User: What surface of the target does this nanobody cover? The target is an Actinomycetes membrane protein implicated in regulation of membrane protease activity, possibly just one domain of it.

Target sequence: MDPEVVGKLGTVVTRIRGGERPGEVVVLVRGTKETFIAYSDDPIDLDETVLVFSSRGNRAVDVTPAPWAVV

Starting nanobody: EVQLVESGGGLVQPGGSLRLSCAASGFRLSDAFMSWVRQAPGKGLEWVAVIHPKVDYTDYVDSVKGRFTISRDNAKKSLYLQMNSLRAEDTAVYYCARVKPSASRTLLDGIDVRGQGTLVTVSS

Computed backbone of the complex, before any changes:
Amino acid sequence: MDPEVVGKLGTVVTRIRGGERPGEVVVLVRGTKETFIAYSDDPIDLDETVLVFSSRGNRAVDVTPAPWAVV
Amino acid sequence: EVQLVESGGGLVQPGGSLRLSCAASGFRLSDAFMSWVRQAPGKGLEWVAVIHPKVDYTDYVDSVKGRFTISRDNAKKSLYLQMNSLRAEDTAVYYCARVKPSASRTLLDGIDVRGQGTLVTVSS
Repeated sequence: MDPEVVGKLGTVVTRIRGGERPGEVVVLVRGTKETFIAYSDDPIDLDETVLVFSSRGNRAVDVTPAPWAVV
Repeated sequence: EVQLVESGGGLVQPGGSLRLSCAASGFRLSDAFMSWVRQAPGKGLEWVAVIHPKVDYTDYVDSVKGRFTISRDNAKKSLYLQMNSLRAEDTAVYYCARVKPSASRTLLDGIDVRGQGTLVTVSS
């Protein structure tokens, strides 16, 4: 569980394929850019902006698209 | 049945303040991305503010940043928009909306439920 990442915006750097097939996001957290394994029900392409709404632990997070946001 | 009912609109002078309310029923407000959107006379729909159901995240269109504040009260199943320093260009029908976000789509394209709206008129 990583509570500091929840509520942060991130950028997809490895395509999230959806369901049980994660990708990767980069999140500015703890003063640095950190990479997380990212899950989403629906696919999310490279360079899309996402919001982290949950942490699974083990550097894995759940994300939702946030296309209105600028990172 | 999912319903959203807006209230609190009215006539206000420039520089004034107004607080809009949205009563939600048929779903848990704490489970839904919520937004205020508006439509000025003769114009298209414009996204105003968005709030995440659980995490501390809000965002606003640039023209209202620093003047408007979106908030929610999950116990009362209510969404609010505090509007300060109102300008004539804020005149519009304001709608409360539930949003299902999707990559590569606008917030407006993600609206799945919208209320009937409440009119805000900012005029001298």

Reply: It covers a mostly hydrophobic patch of strands and loops. Target Trp68 touches binder Phe33 in CDR1, Trp47 in the framework, Val50, Tyr57 and Asp59 in CDR2, and Pro101 and Leu107 in CDR3. CDR2 also lies over target Val6, Leu9, Leu51 and Phe53, while CDR3 reaches Glu48 and Pro65. Numbering is sequential along each chain, not an antibody scheme. All structures and outcomes here come from computation rather than measurement.

User: What does Ser104Gly do in CDR3?

Reply: Computed binding goes up sharply, making this mutant the best design so far. Binder Ser104 hydrogen-bonds to target Glu48, whereas glycine only grazes it. Losing a bond does not explain a gain, but glycine may let the loop adopt a shape that a side chain hinders.

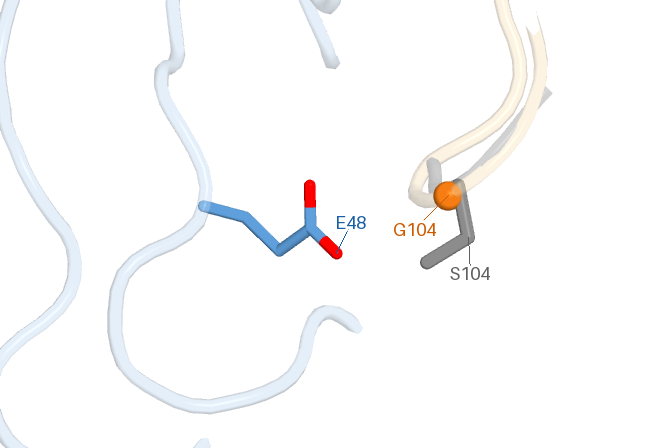
Ser104Gly beside target Glu48, with the old side chain in gray, the new residue in orange and the target in blue. Throughout, dashed lines are the polar contacts of just the one model drawn; the text goes by what most predictions agree on, which may be fewer bonds.

User: With Gly104 kept, how does Asp59Tyr fare?

Reply: It ranks far lower and is dropped. In CDR2, aspartate rests against target Trp68, and tyrosine extends that contact to Ala69. The ring may be too bulky here, or the lost charge may matter.

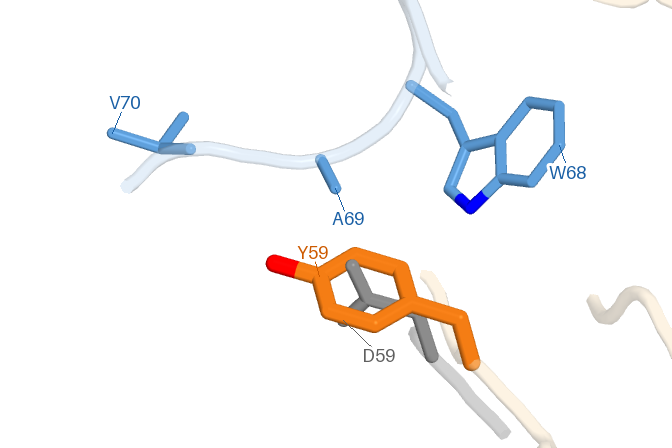
Asp59Tyr with target Trp68, Ala69 and Val70.

User: And Val55Ile, in the same loop?

Reply: This mutant is predicted to bind better and becomes the best design so far. Valine touches target Val6, Gly7 and Phe53; isoleucine keeps Val6 and Phe53 and trades Gly7 for Leu51. Its extra carbon plausibly fills this hydrophobic patch more snugly.

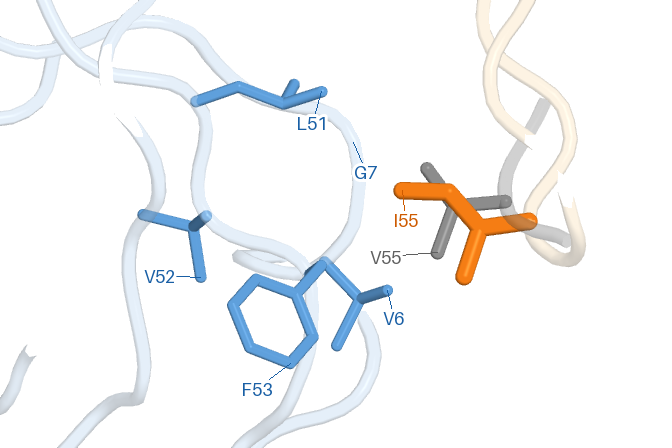
Val55Ile among target Val6, Gly7, Leu51 and Phe53.

User: What happens with Lys100Val on top of Gly104 and Ile55?

Reply: The ranking is essentially unchanged, so Lys100 stays. Neither side chain at this CDR3 position makes lasting contact with the target, which may be why removing the charge matters so little.

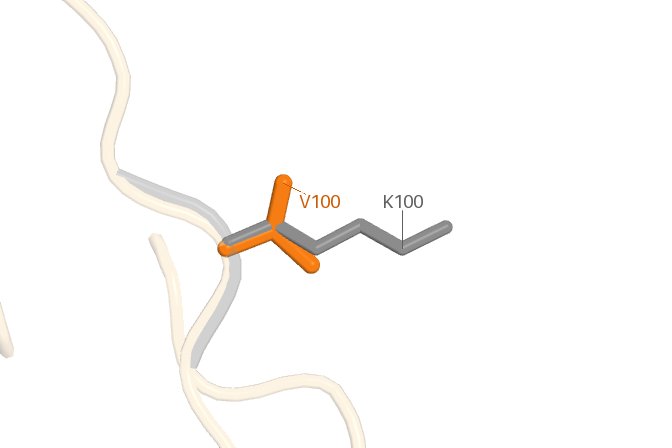
Lys100Val, with no target residue near enough to draw.

User: How about Val50Trp?

Reply: The modelled interface deteriorates badly. Binder Val50 sits against target Trp68, and the mutant cannot be placed on the target with confidence. A large indole probably does not fit the space that valine occupies, so valine remains.

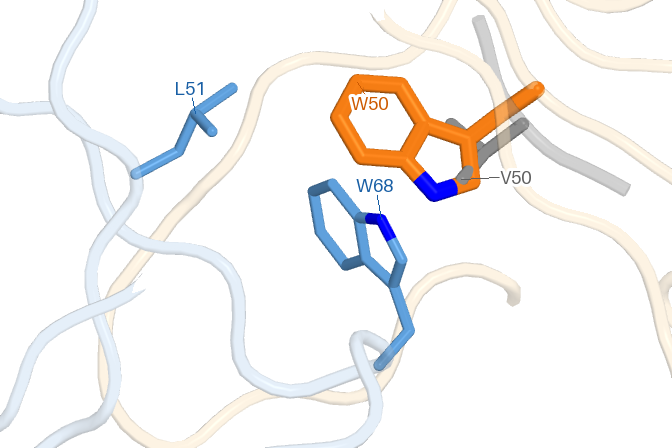
Val50Trp with target Leu51 and Trp68.

User: What does the pair Asp59Ser/Arg105Asp give?

Reply: It is expected to hurt, and neither swap is kept. Serine only brushes target Trp68, where aspartate packs against it. In CDR3, position 105 goes from positive to negative while staying at the fringe of target Pro67. Either the thinner packing or the charge reversal could be responsible.

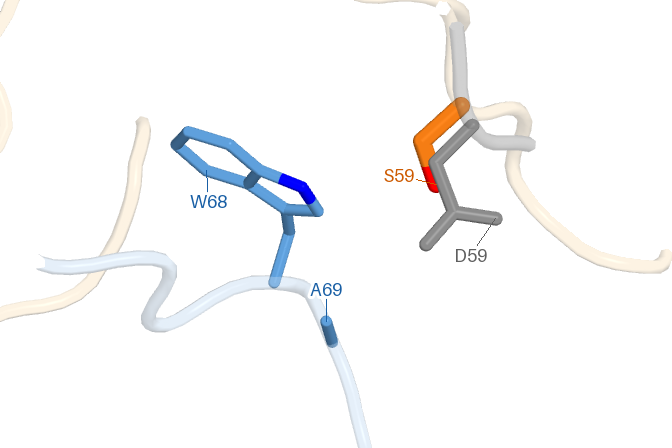
Asp59Ser beside target Trp68 and Ala69.

User: And Tyr57Leu/Leu107Tyr?

Reply: Computed binding falls steeply, so both are set aside. Binder Tyr57 lies against target Leu9, Leu51 and Trp68 and hydrogen-bonds to Trp68, which binder Leu107 also touches. The mutant has no reliable predicted arrangement. Removing a ring at one site and adding one at the other could each upset the fit around that tryptophan.

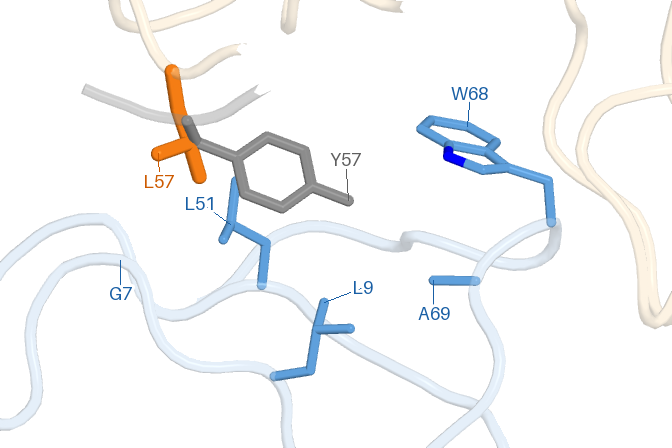
Tyr57Leu with target Leu9, Leu51 and Trp68.

User: What about Tyr57Phe by itself?

Reply: It is predicted to bind far worse, and tyrosine stays. Phenylalanine still meets target Leu9, Leu51 and Trp68, but has no hydroxyl for the hydrogen bond to Trp68. Binder Asp59 picks up a bond to Trp68 and binder Pro101 reaches target Pro67, without making up the loss. Since only the hydroxyl is removed, its bond appears important.

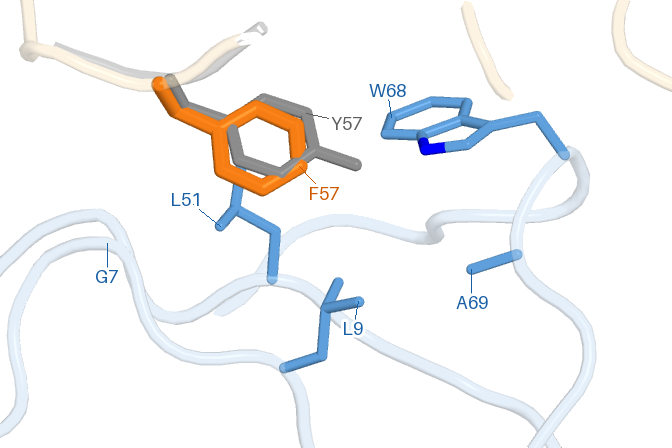
Tyr57Phe among target Leu9, Leu51 and Trp68.

User: How does Asp59Met compare with the best design so far?

Reply: It ranks much lower. Like tyrosine at this position, methionine touches target Ala69 as well as Trp68. An aromatic ring and a flexible chain both fare poorly despite the added contact, suggesting that the site prefers something short, negatively charged or both. Asp59 is retained.

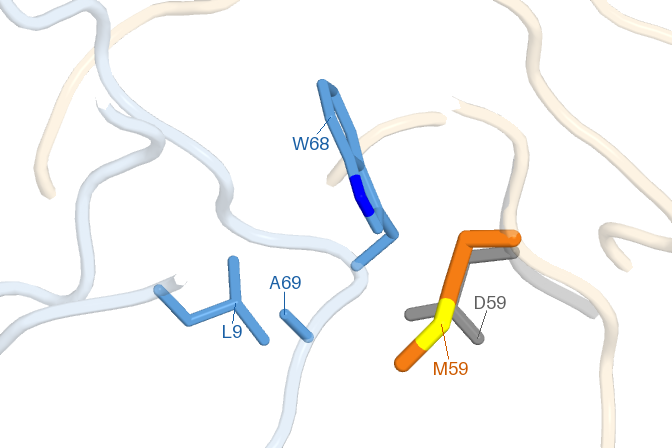
Asp59Met with target Leu9, Trp68 and Ala69.

User: What comes of Phe33Gln/Pro101Ser?

Reply: The modelled interface deteriorates severely, and the pair is discarded. Binder Phe33 covers target Leu51, Thr64 and Trp68, while glutamine keeps only Trp68. Serine gives up proline's packing against target Pro65 and Trp68 for a hydrogen bond to Asp42.

The effects spread. Binder Tyr57 loses target Leu9 and its bond to Trp68 while gaining Gly7, binder Asp59 leaves Trp68, and binder Val99 meets target Pro67 and Trp68. Polar replacements seem to rearrange this hydrophobic region, though neither swap can be blamed alone.

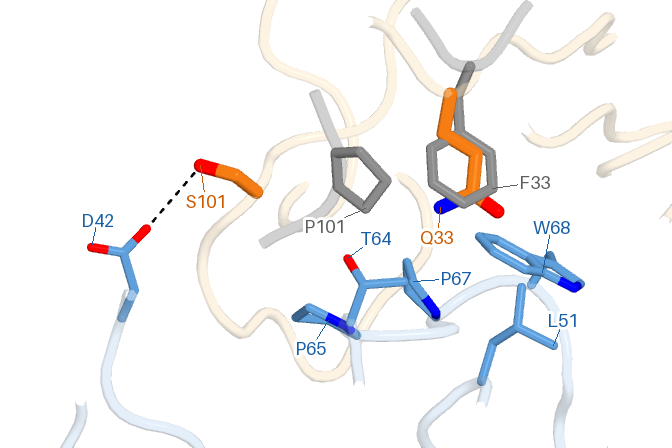
Phe33Gln/Pro101Ser with target Asp42, Leu51, Thr64, Pro65 and Trp68.

User: And Tyr57Phe/Arg105Ile?

Reply: Computed binding goes down a long way, so neither is adopted. Phe57 keeps the ring's contacts and adds target Gly7, but the hydrogen bond to Trp68 again passes to binder Asp59. Binder Pro101 shifts from target Pro65 to Pro67, which Ile105, like arginine, only skims. Tyr57Phe alone could account for a loss this large.

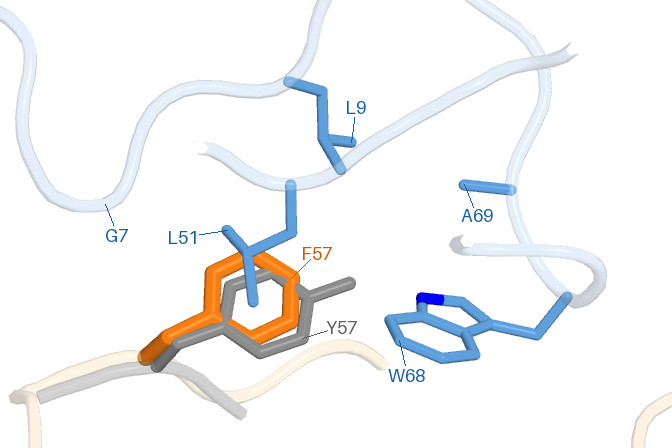
Tyr57Phe with target Gly7, Leu9, Leu51 and Trp68.

User: What does Pro101Thr do?

Reply: This swap is expected to hurt, so proline stays. Threonine holds on to target Trp68 and forms a hydrogen bond to Thr64, but loses Pro65. The new bond apparently does not replace the packing of proline's ring, or perhaps its stiffening of CDR3.

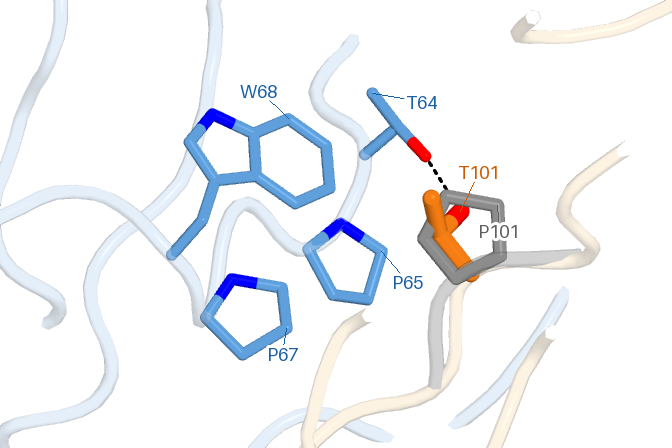
Pro101Thr beside target Thr64, Pro65, Pro67 and Trp68.

User: How does Tyr57Gly come out?

Reply: It ranks far lower and is not kept. Glycine removes both the ring that covers target Leu9, Leu51 and Trp68 and the hydroxyl that bonds to Trp68. It may also loosen CDR2, but the predicted complex is too uncertain to describe new contacts.

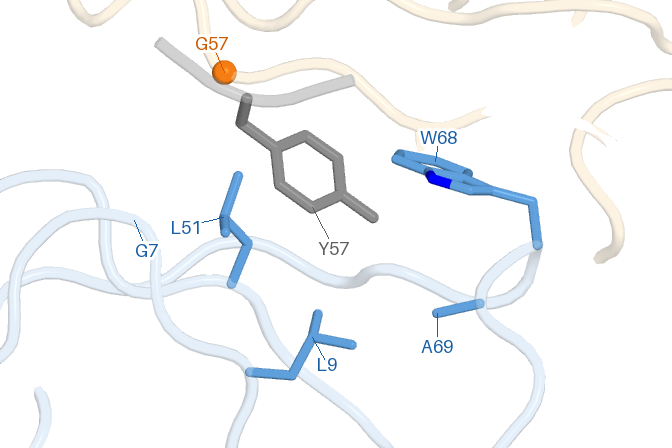
Tyr57Gly with target Leu9, Leu51 and Trp68.

User: And Gly104Leu?

Reply: The mutant is predicted to bind much worse, so Gly104 remains. In the best design so far, which now includes Ile55, the glycine backbone hydrogen-bonds to target Glu48. Leucine has no stable contact, and neighboring binder Ala103 loses target Ile44. With serine also ranking well below glycine, the loop seems to settle best without a side chain here.

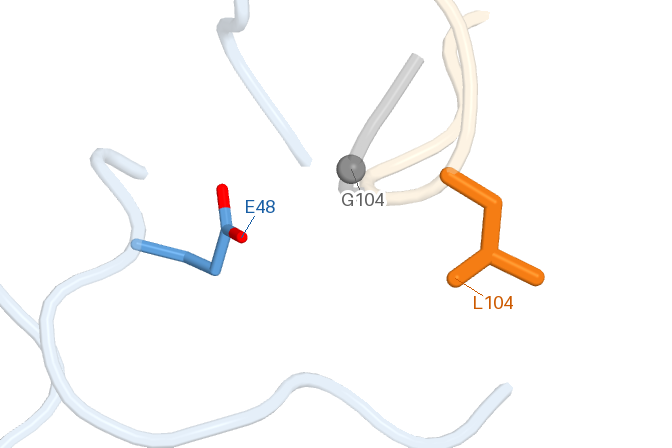
Gly104Leu beside target Glu48.

User: What is the result of Arg28Ser/Ser102Ile?

Reply: Computed binding goes up, and both swaps join the best design so far. Position 28 in CDR1 has no persistent target contact either way. Position 102 in CDR3 only grazes target Pro65 and Pro67, whether serine or isoleucine. The contacts do not explain the gain, and neither swap can take the credit alone.

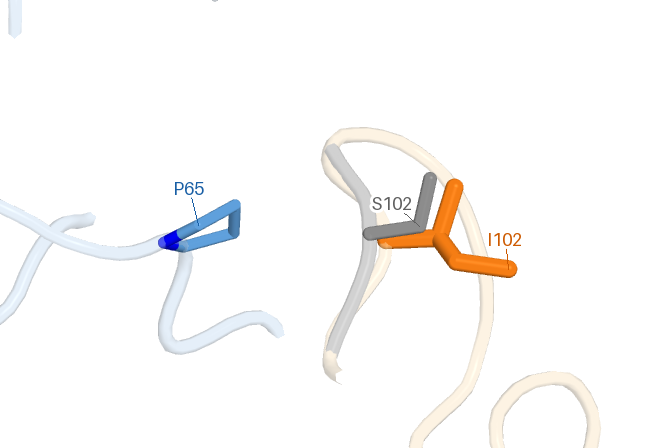
Ser102Ile near target Pro65.

User: From that design, what about Ile55Leu/Tyr57Phe?

Reply: It ranks lower, leaving Ile55 and Tyr57 in place. Leucine keeps target Val6 and Phe53 but loses Leu51, and binder His52 comes away from Phe53. Phe57 again lacks the bond to target Trp68, while binder Asp59 gains one and binder Pro101 touches target Pro67. The loss is milder than with Tyr57Phe alone, but the parent design differs, so this does not show that leucine helps.

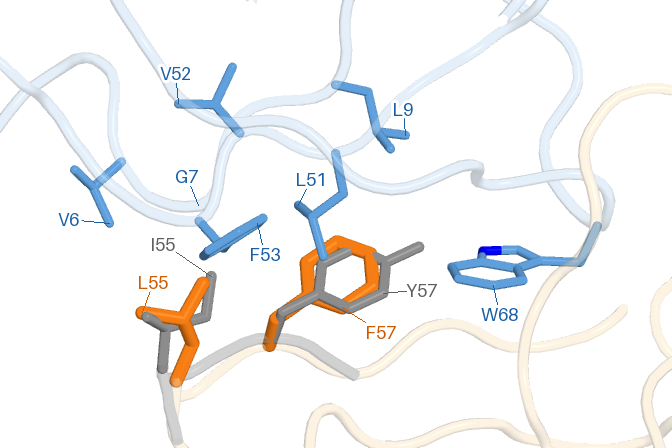
Ile55Leu/Tyr57Phe with target Val6, Leu9, Leu51, Phe53 and Trp68.

User: And Tyr57Phe/Thr106Tyr?

Reply: The modelled interface deteriorates greatly, and both are dropped. Phe57 retains only target Leu51, losing Leu9 and both the packing and the bond with Trp68. In CDR3, Thr106 lightly touches target Pro67, while tyrosine finds no consistent partner. Its own effect is unclear, because Tyr57Phe is already costly by itself.

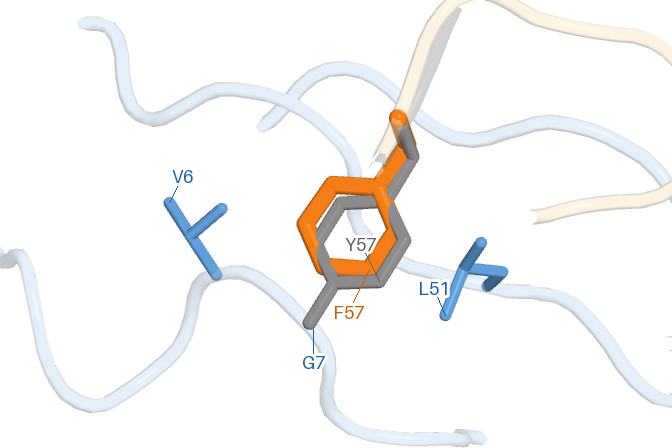
Tyr57Phe with target Val6, Gly7 and Leu51, the old binder overlaid on the new pose.

User: How does Ile102Tyr fare?

Reply: It is expected to hurt a great deal, so Ile102 stays. Tyrosine packs against target Pro65, which isoleucine merely brushes, but binder Ala103 loses its contacts with target Glu48 and Pro65. The large ring may win its place by displacing its neighbor.

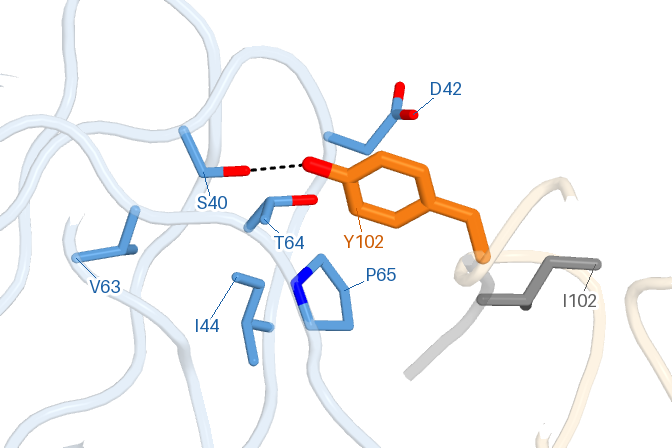
Ile102Tyr with target Asp42, Ile44, Thr64 and Pro65.

User: What happens with Pro101Trp?

Reply: Computed binding drops heavily, and proline is kept. Proline fits against target Pro65 and Trp68, whereas the tryptophan mutant yields no trustworthy placement. Excess bulk and lost loop rigidity are both plausible causes.

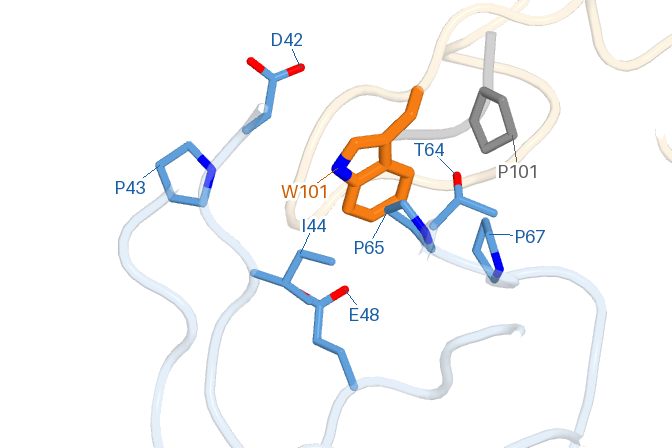
Pro101Trp with target Asp42, Ile44, Glu48, Pro65 and Pro67.

User: Which design is best overall, and what does this target want from a binder?

Reply: The best is Arg28Ser/Val55Ile/Ser102Ile/Ser104Gly. It is predicted to bind far better than the start, and its interface is modelled with confidence.

Its sequence is: EVQLVESGGGLVQPGGSLRLSCAASGFSLSDAFMSWVRQAPGKGLEWVAVIHPKIDYTDYVDSVKGRFTISRDNAKKSLYLQMNSLRAEDTAVYYCARVKPIAGRTLLDGIDVRGQGTLVTVSS

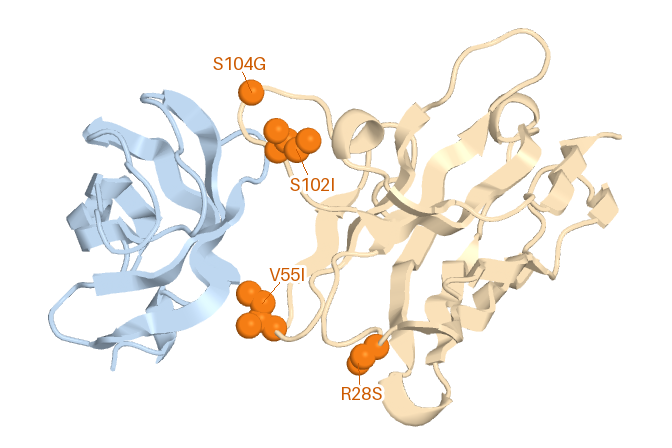
The whole final complex, with the target in pale blue, the binder in pale orange and side chains that differ from the start as orange spheres.

The predictions favor a close fit around target Trp68, supplied by binder Phe33, Trp47, Val50, Tyr57, Asp59, Pro101 and Leu107. Position 57 does best with tyrosine, offering both a ring and a hydrogen-bonding hydroxyl. Among the residues compared, compact valine suits 50, short acidic aspartate suits 59 and proline suits 101. The case for Phe33, Trp47 and Leu107 rests mainly on their contacts, since none is changed alone.

On the flanks, the predictions favor isoleucine at binder position 55 against target Val6, Leu51 and Phe53, with binder His52 alongside. They favor glycine at 104, whose backbone bonds to target Glu48 while binder Ala103 meets target Ile44, Glu48 and Pro65. Binder Ser28 and Ile102 are supported as a pair.

They argue against bulky replacements at binder positions 50, 59, 101 and 104, tyrosine at 102, and removing the hydroxyl at 57. On this surface, an added contact is not expected to help when it disturbs the packing already there.